# Reading substitutions in a minibinder against a TNase-like protein

The target is a TNase-like domain-containing protein from Alphaproteobacteria, and the sequence used may be just one domain of it. The site consists of β-strands and neighbouring loops, with hydrophobic side chains lying among polar and charged ones.

Target sequence: MWRLILLTCLWSFAAVAQTDDDTTVRPAAKPRFQVVDGNTVRFASQFVRLFAIEAPAKGQTCDDGQWHPAPLAKKALEEFIAGRPVTCKQVDVDSRNSRPMAQCFAGDDDLQAMMVSAGWAWAVGPYRDRYAPEELEAAVRKAGVHGHRCIPPSEKRAQPRDRNGQ

Starting minibinder, 71 residues: MKDGDSIWYETRDGEIVEFKAKDGIIYAKRYTTDGRVKDYRIPDTAENRELLRALPSPDGLRYLPRLLKLQ

The predicted pose of the binder on its target:
């Protein structure tokens, strides 16, 4: 008269799908476009450098360590883009890391020109003449890095590293 | 645009399109918002080169459907 106990044992072997644990792994969708730093953007998995310019390097300081321009340069690029679609046309390859170097635009705005004119990048390399007028304007106005004591890329490359660099 | 060079476009709806010219063909790779990747081949003609040159502006993006449908 007590065969009901055997039915409870069969219930304990009912397949319990642990779907919540298996479905809770959600890597955040990587943004299709991203500003990486003041002279680097990303399209899907491809990093692209803004040609002819160099933003302050990560960890670079000015004014004897008192001013940190790299995060400000990144923010300036984000603000110049202002959430608009970005287009980049490859011009060359950065020989240091094999990244494409490209002229990038938001709408009709040349992002390289905006960064240099606002003092958030220097005009550099074999293409520097393209943005030298913008750099001169920024220097005259003391814009961005030009209002601070920063070591520019030309001086950094002129100071060879000592192998005893202690 | 040299042989092997790329042009990257972000669309207004968040898609990415990369164009690369090689050996008389313009290859297009479209990354859709749902995570699919679609490949296209476009003839490297003077007309198609002119459309690619126009794409740096938001108004230039109106040419993408013509370029991608020529496949």
């Amino acid at each position: 008269m007590w065969r009901l106990i055997l039915l409870t044992c069969l219930w304990s072997f009912a397949a319990v799908a642990q779907t919540d644990d298996d479905t809770t792994v959600r890597p955040a969708a990587k943004p299709r476009f991203q500003v990486v730093d003041g002279n680097t953007v990303r399209f899907a998995s491809q990093f692209v450098r803004l040609f002819a310019i160099e933003a302050p390097a990560k960890g670079q300081t000015c004014d004897d360590g008192q001013w940190h321009p790299a995060p400000l340069a990144k923010k300036a690029l984000e603000e110049f883009i202002a959430g608009r679609p970005v287009t980049c046309k490859q011009v060359d390859v950065d020989s240091r890391n094999s990244r494409p170097m490209a002229q990038c635009f938001a709408g009709d705005d040349d992002l390289q020109a905006m960064m240099v004119s606002a003092g958030w990048a220097w005009a550099v390399g074999p293409y520097r003449d393209r943005y030298a007028p913008e750099e001169l304007e920024a220097a005259v106005r003391k814009a961005g890095v030009h209002g601070h004591r920063c070591i520019p890329p030309s001086e950094k490359r002129a100071q060879p590293r000592d192998r005893n660099g202690q | 645009m040299k042989d092997g060079d790329s042009i990257w476009y972000e669309t207004r709806d968040g898609e990415i399109v990369e164009f690369k010219a090689k050996d008389g063909i313009i290859y297009a790779k479209r990354y859709t918002t749902d995570g699919r990747v679609k490949d296209y081949r476009i003839p490297d003609t003077a007309e198609n080169r002119e459309l690619l040159r126009a794409l740096p502006s938001p108004d230039g993006l109106r040419y993408l459907p013509r370029l991608l449908k020529l496949q």

All structures and outcomes here are computed, so each verdict reflects a prediction rather than a laboratory measurement.

At the start, the binder's first strand pairs with the target strand running from V86 to Q90. Each candidate makes one substitution in the incumbent, the best design so far, and replaces it only if predicted to bind better.

## P58→L

Problem: What happens when leucine replaces a proline in a binder loop?

Solution: Predicted binding is about the same, so P58 stays. The proline rests against target G107, whereas leucine finds no lasting partner and the binder repositions. That loop contact appears dispensable.

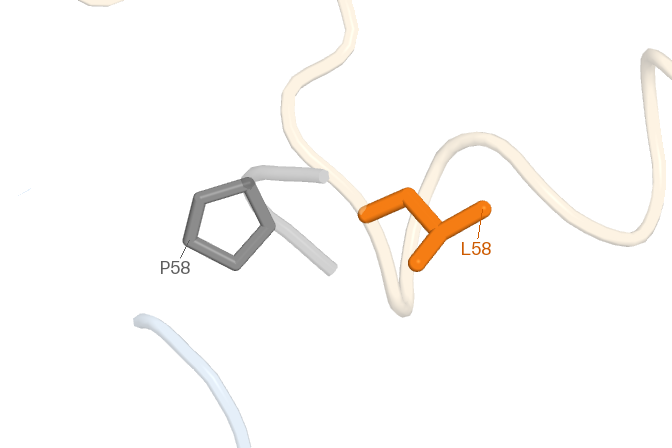
P58→L, with the old binder overlaid on the new pose, the old side chain gray and the new one orange; target residues, blue in close-ups, are too distant to appear. These views use one predicted model apiece and draw its polar contacts as dashes; the text goes by what most predictions agree on, which may be fewer bonds.

## I16→V

Problem: Does it matter if this isoleucine in the binder's second strand loses a carbon?

Solution: The candidate is a better predicted binder and becomes the incumbent. Valine keeps isoleucine's contacts with target R32 and F43, while the binder settles differently, bringing its E10 against target V86 and its Y31 against target R32. The smaller branched side chain may let its neighbours approach more closely.

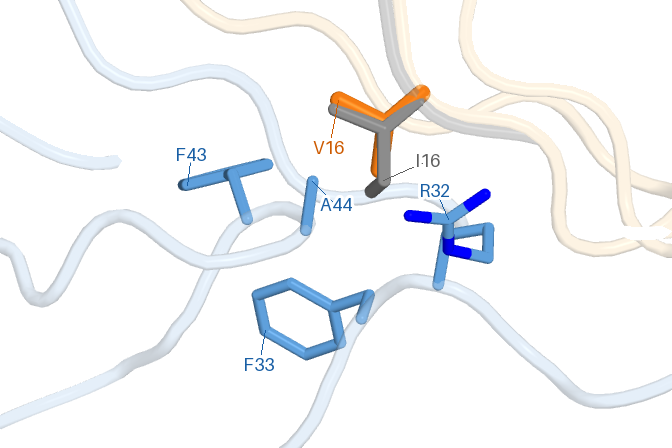
I16→V beside target R32, F33, F43 and A44, with the old binder overlaid on the new pose.

## I7→G

Problem: How does the binder respond to glycine at this first-strand position?

Solution: It is far less likely to bind, by the model, and I7 stays. Isoleucine lies against target K89, but glycine only grazes target C88. The binder moves, and its E10 no longer nestles against target V86. Lost side-chain surface and a more flexible strand probably both contribute.

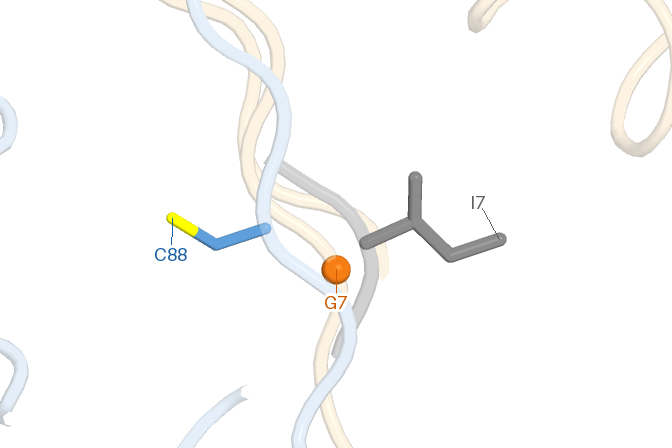
I7→G near target C88, with the old binder overlaid on the new pose.

## V16→M

Problem: What does a longer, flexible side chain do at binder position 16?

Solution: Methionine is predicted to weaken binding greatly, so V16 remains. It still meets target R32 and F43 and also reaches A44, but the binder changes position. Since valine also outranks isoleucine, this spot seems to prefer a compact residue, even when a longer one touches more.

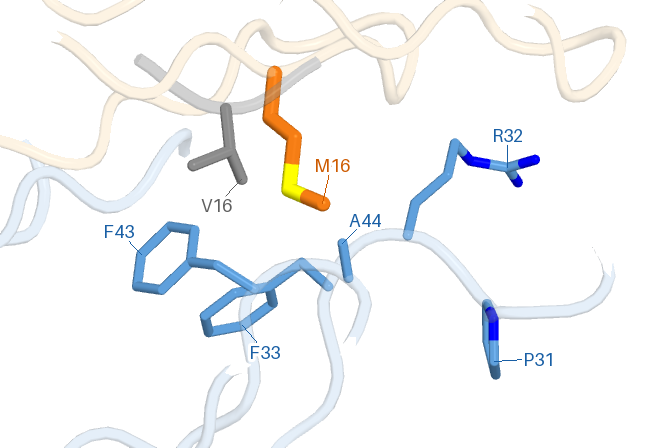
V16→M among target P31, R32, F33, F43 and A44.

## I7→R

Problem: How does arginine compare with isoleucine in the binder's first strand?

Solution: It gives a poorer predicted binder and is set aside. Contact with target K89 persists, but binder D5 parts from target Q90. Arginine puts a positive charge beside a lysine and, like glycine, lacks the β-branching that favors strands; either could explain the decline.

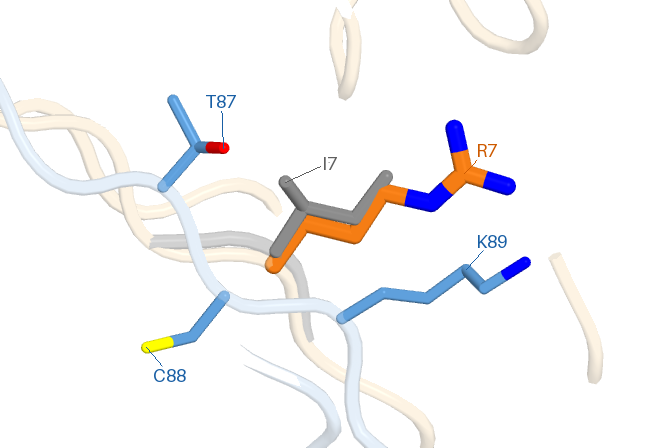
I7→R alongside target T87, C88 and K89.

## Q71→H

Problem: Does histidine at the binder's C-terminus change anything?

Solution: The model finds binding about as likely as before, and Q71 is retained. Neither residue holds a consistent contact with the target, which fits a position contributing little to the interface.

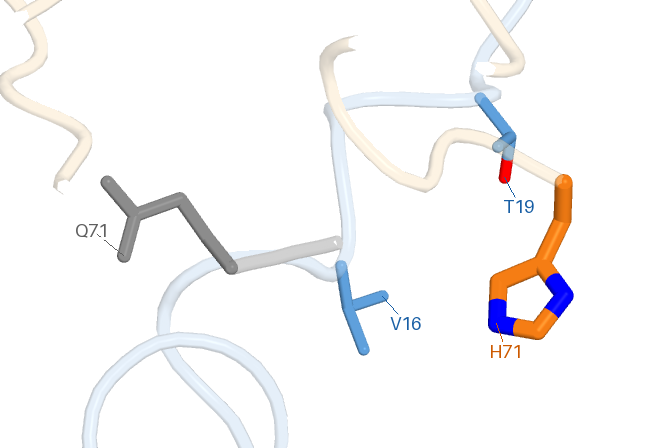
Q71→H with target V16 and T19, the old binder overlaid on the new pose.

## D5→E

Problem: What comes of lengthening this acidic side chain in the binder's first strand?

Solution: Predicted binding is essentially unchanged, and the incumbent stands. Both aspartate and glutamate lean on target Q90 and carry the same charge, so the extra reach seems unimportant.

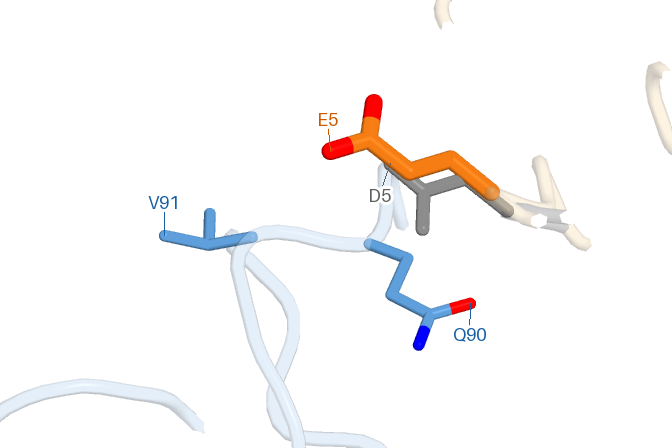
D5→E next to target Q90 and V91.

## L61→D

Problem: What if a leucine in the binder's second helix becomes aspartate?

Solution: This is predicted to strengthen binding greatly, making a new incumbent. Either residue merely brushes target P85, so direct contact does not explain the gain. Elsewhere, binder Y9 meets target P85, and the backbone of binder L55 gains a hydrogen bond to target T87. Binder E10 trades its packing against target P85 and V86 for F43. The benefit may come indirectly from these adjustments.

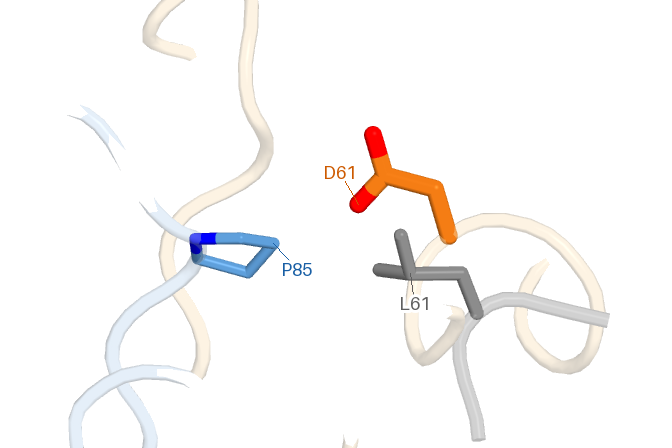
L61→D near target P85.

## G14→Y

Problem: How does tyrosine fare in place of glycine in the binder's second strand?

Solution: The candidate is a much poorer predicted binder, so G14 stays. Glycine's backbone hydrogen-bonds to that of target R32, a residue tyrosine only skims. The bond from binder L55 to target T87 also disappears. Glycine probably permits a close approach or backbone shape that a bulky ring prevents.

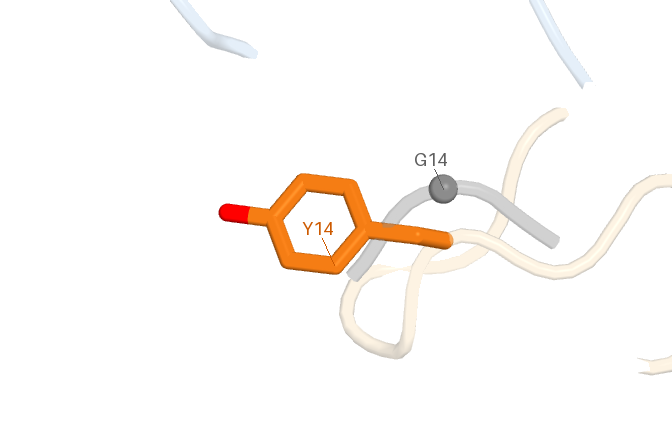
G14→Y, with no target residue near enough to be shown.

## R12→K

Problem: What is the effect of exchanging arginine for lysine in this binder loop?

Solution: Predicted binding holds level, and R12 is kept. Each lies against target P85. Both have a hydrocarbon stem ending in a positive charge, suggesting that arginine's particular tip is unnecessary.

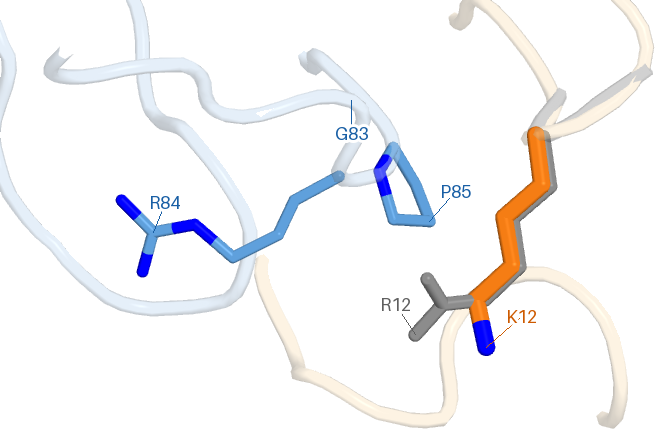
R12→K beside target G83, R84 and P85.

## W8→F

Problem: Does ring size matter at this position in the binder's first strand?

Solution: The candidate is about equally likely to bind, by the model, and W8 remains. Phenylalanine preserves the contacts with target F43, Q46, V48, C88 and P100, plus the backbone bond to C88, giving up only Q90. A smaller aromatic ring apparently covers this largely hydrophobic patch well enough.

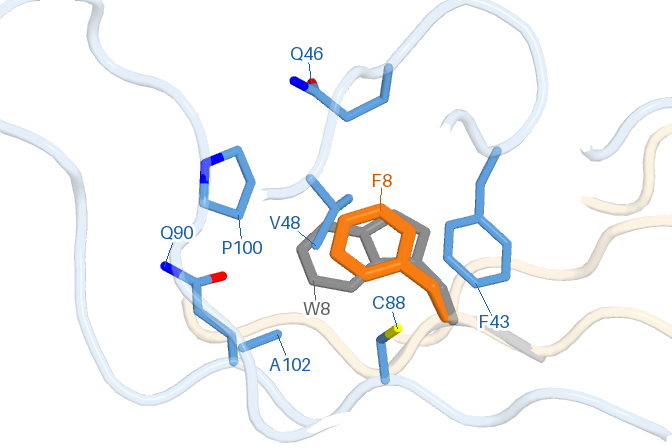
W8→F among target F43, Q46, V48, C88, Q90, P100 and A102.

## S57→T

Problem: What does adding a methyl group to this serine in a binder loop do?

Solution: It is predicted to weaken binding, so serine stays. The backbone hydrogen bond with target G107 vanishes, and threonine scarcely reaches target D108. Binder Y9, E10 and L55 lose their links to target P85, F43 and T87 respectively, although E10 picks up P85. A small loop change thus appears to spread across the interface.

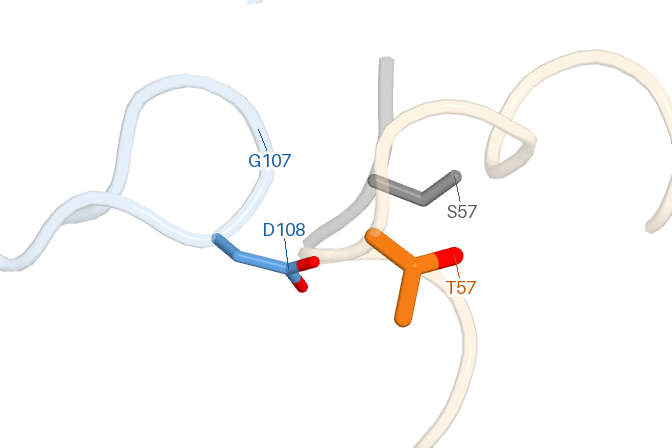
S57→T by target G107 and D108.

## S57→R

Problem: How does long, unbranched arginine do at the same binder position?

Solution: Binding is less likely than for the incumbent, by the model, and arginine is dropped. It forfeits the bond to target G107 and finds no stable partner. Binder Y9, E10 and L55 suffer the same losses as with threonine, while E10 moves against target P85 and V86. Branching alone therefore seems not to be the trouble.

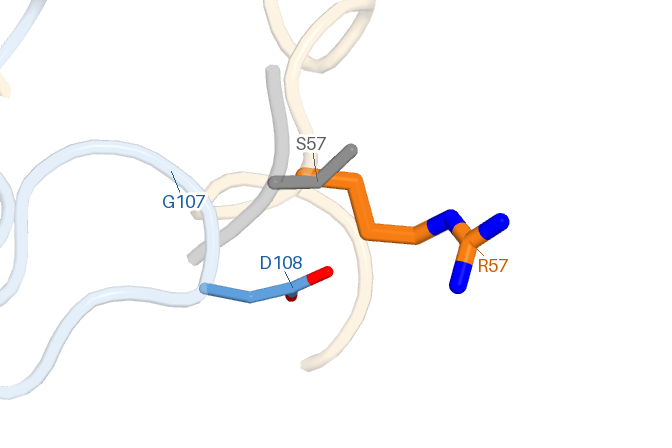
S57→R by target G107 and D108.

## E10→D

Problem: What follows from shortening this glutamate in the binder's first strand?

Solution: The result is a comparable predicted binder, leaving the incumbent in place. Aspartate maintains the contacts with target F33 and F43 and the backbone pairing with V86. Binder L55 loses its bond to target T87, which suggests that this bond is not decisive alone.

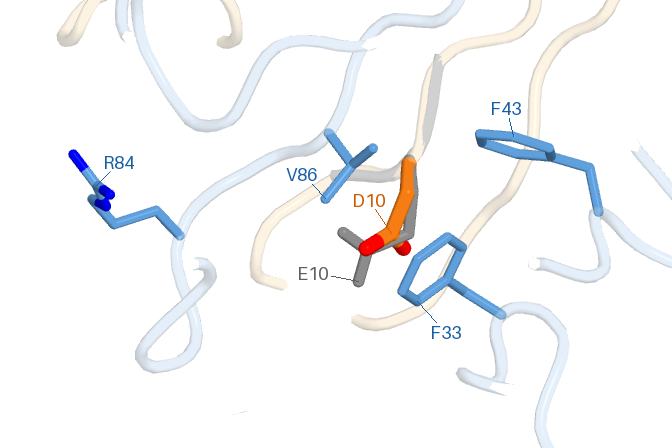
E10→D with target F33, F43, R84 and V86, the old binder overlaid on the new pose.

## S57→Y

Problem: How does an aromatic ring perform at binder position 57?

Solution: Tyrosine makes a poorer predicted binder and is not adopted. It settles against target D108 but gives up the backbone bond to G107. Binder Y9, E10 and V16 separate from target P85, F43 and F33 respectively, and E10 gains P85. Threonine, arginine and tyrosine all lose the G107 bond, so serine's small size may be what allows it.

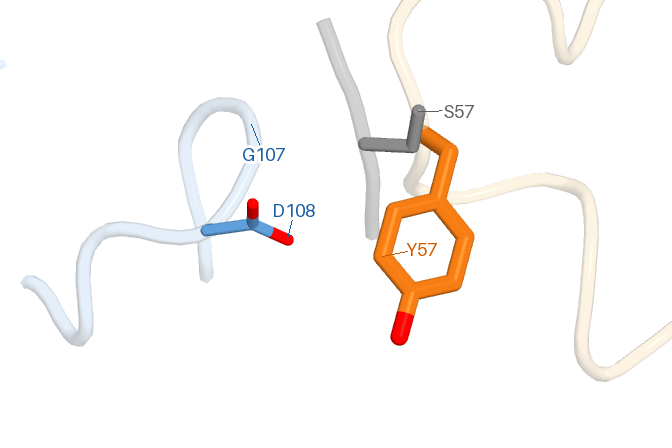
S57→Y by target G107 and D108.

## T32→K

Problem: What happens when lysine replaces threonine in the binder's third strand?

Solution: The substitution is predicted to weaken binding, and T32 stays. The backbone hydrogen bond to target R32 survives, but binder Y9 and R12 leave target P85, and binder E10 swaps target F43 for V86. Repulsion from the target arginine, or loss of a strand-favoring threonine, could be responsible.

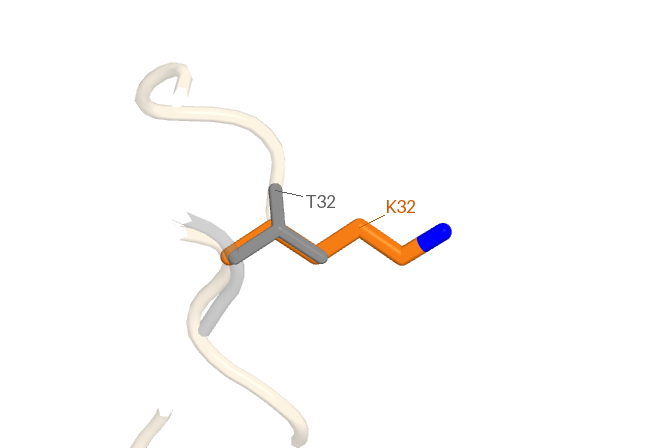
T32→K, with the old binder overlaid on the new pose and no target residue close enough to show.

## E10→L

Problem: What if binder position 10 carries leucine instead of an acid?

Solution: This candidate is more likely to bind, by the model, and takes over as incumbent. Leucine retains the contact with target F33 and the backbone bond to V86, and now presses against V86 instead of F43. The backbone of binder R36 gains a hydrogen bond to target R32, while binder V16 loses target F33. These hydrophobic surroundings plausibly suit leucine better than either acid.

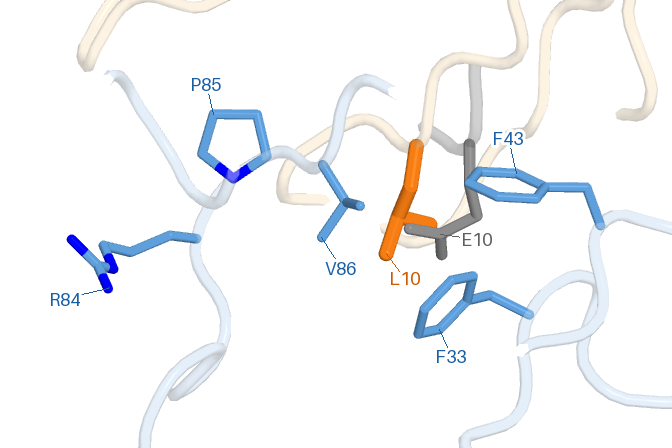
E10→L among target F33, F43, R84, P85 and V86.

## Y9→V

Problem: How does valine compare with tyrosine in the binder's first strand?

Solution: It yields a poorer predicted binder, so Y9 is kept. Tyrosine stretches across target P85, V86 and T87, whereas valine makes only glancing contact with target F43, V86 and T87. Valine suits strands, but it probably lacks the reach to cover this surface.

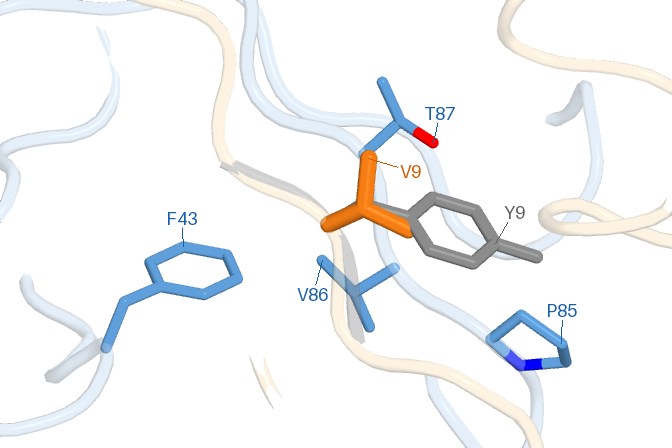
Y9→V near target F43, P85, V86 and T87.

## The final design: E10→L + I16→V + L61→D

The best design overall carries these three substitutions. It is a far better predicted binder than the start, and its interface is modelled with confidence.

Final sequence: MKDGDSIWYLTRDGEVVEFKAKDGIIYAKRYTTDGRVKDYRIPDTAENRELLRALPSPDGDRYLPRLLKLQ

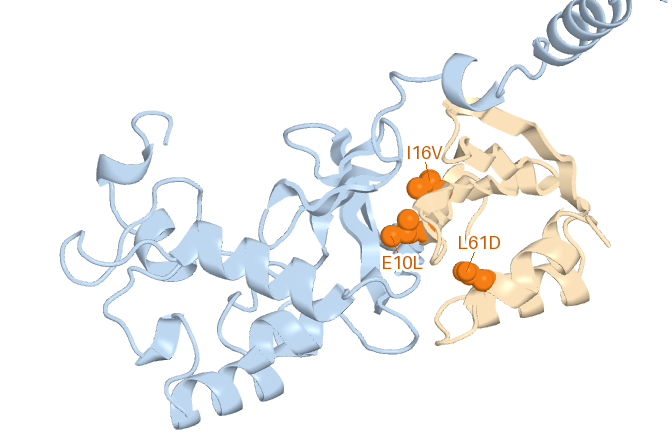
The whole final complex, with the target pale blue, the binder pale orange and the side chains of E10→L + I16→V + L61→D as orange spheres.

## What this target wants from a binder

The predictions favor a binder strand paired with target V86 to Q90 through the backbones of binder positions 6, 8 and 10. Along that binder strand they prefer isoleucine at 7, an aromatic ring at 8, a broad side chain such as tyrosine at 9, and hydrophobic leucine at 10.

Around target R32, they favor glycine at binder position 14, compact valine at 16 and threonine over lysine at 32. Serine at binder position 57 preserves the backbone bond with target G107. Aspartate at binder position 61 is strongly preferred to leucine, apparently for indirect reasons. Binder positions 5, 12, 58 and 71 tolerate the alternative tried at each.

In the binder, the predictions argue against bulk at 14, 16 or 57, against cutting back the side chains at 7 or 9, and against positive charge at 7 or 32, near target K89 and R32.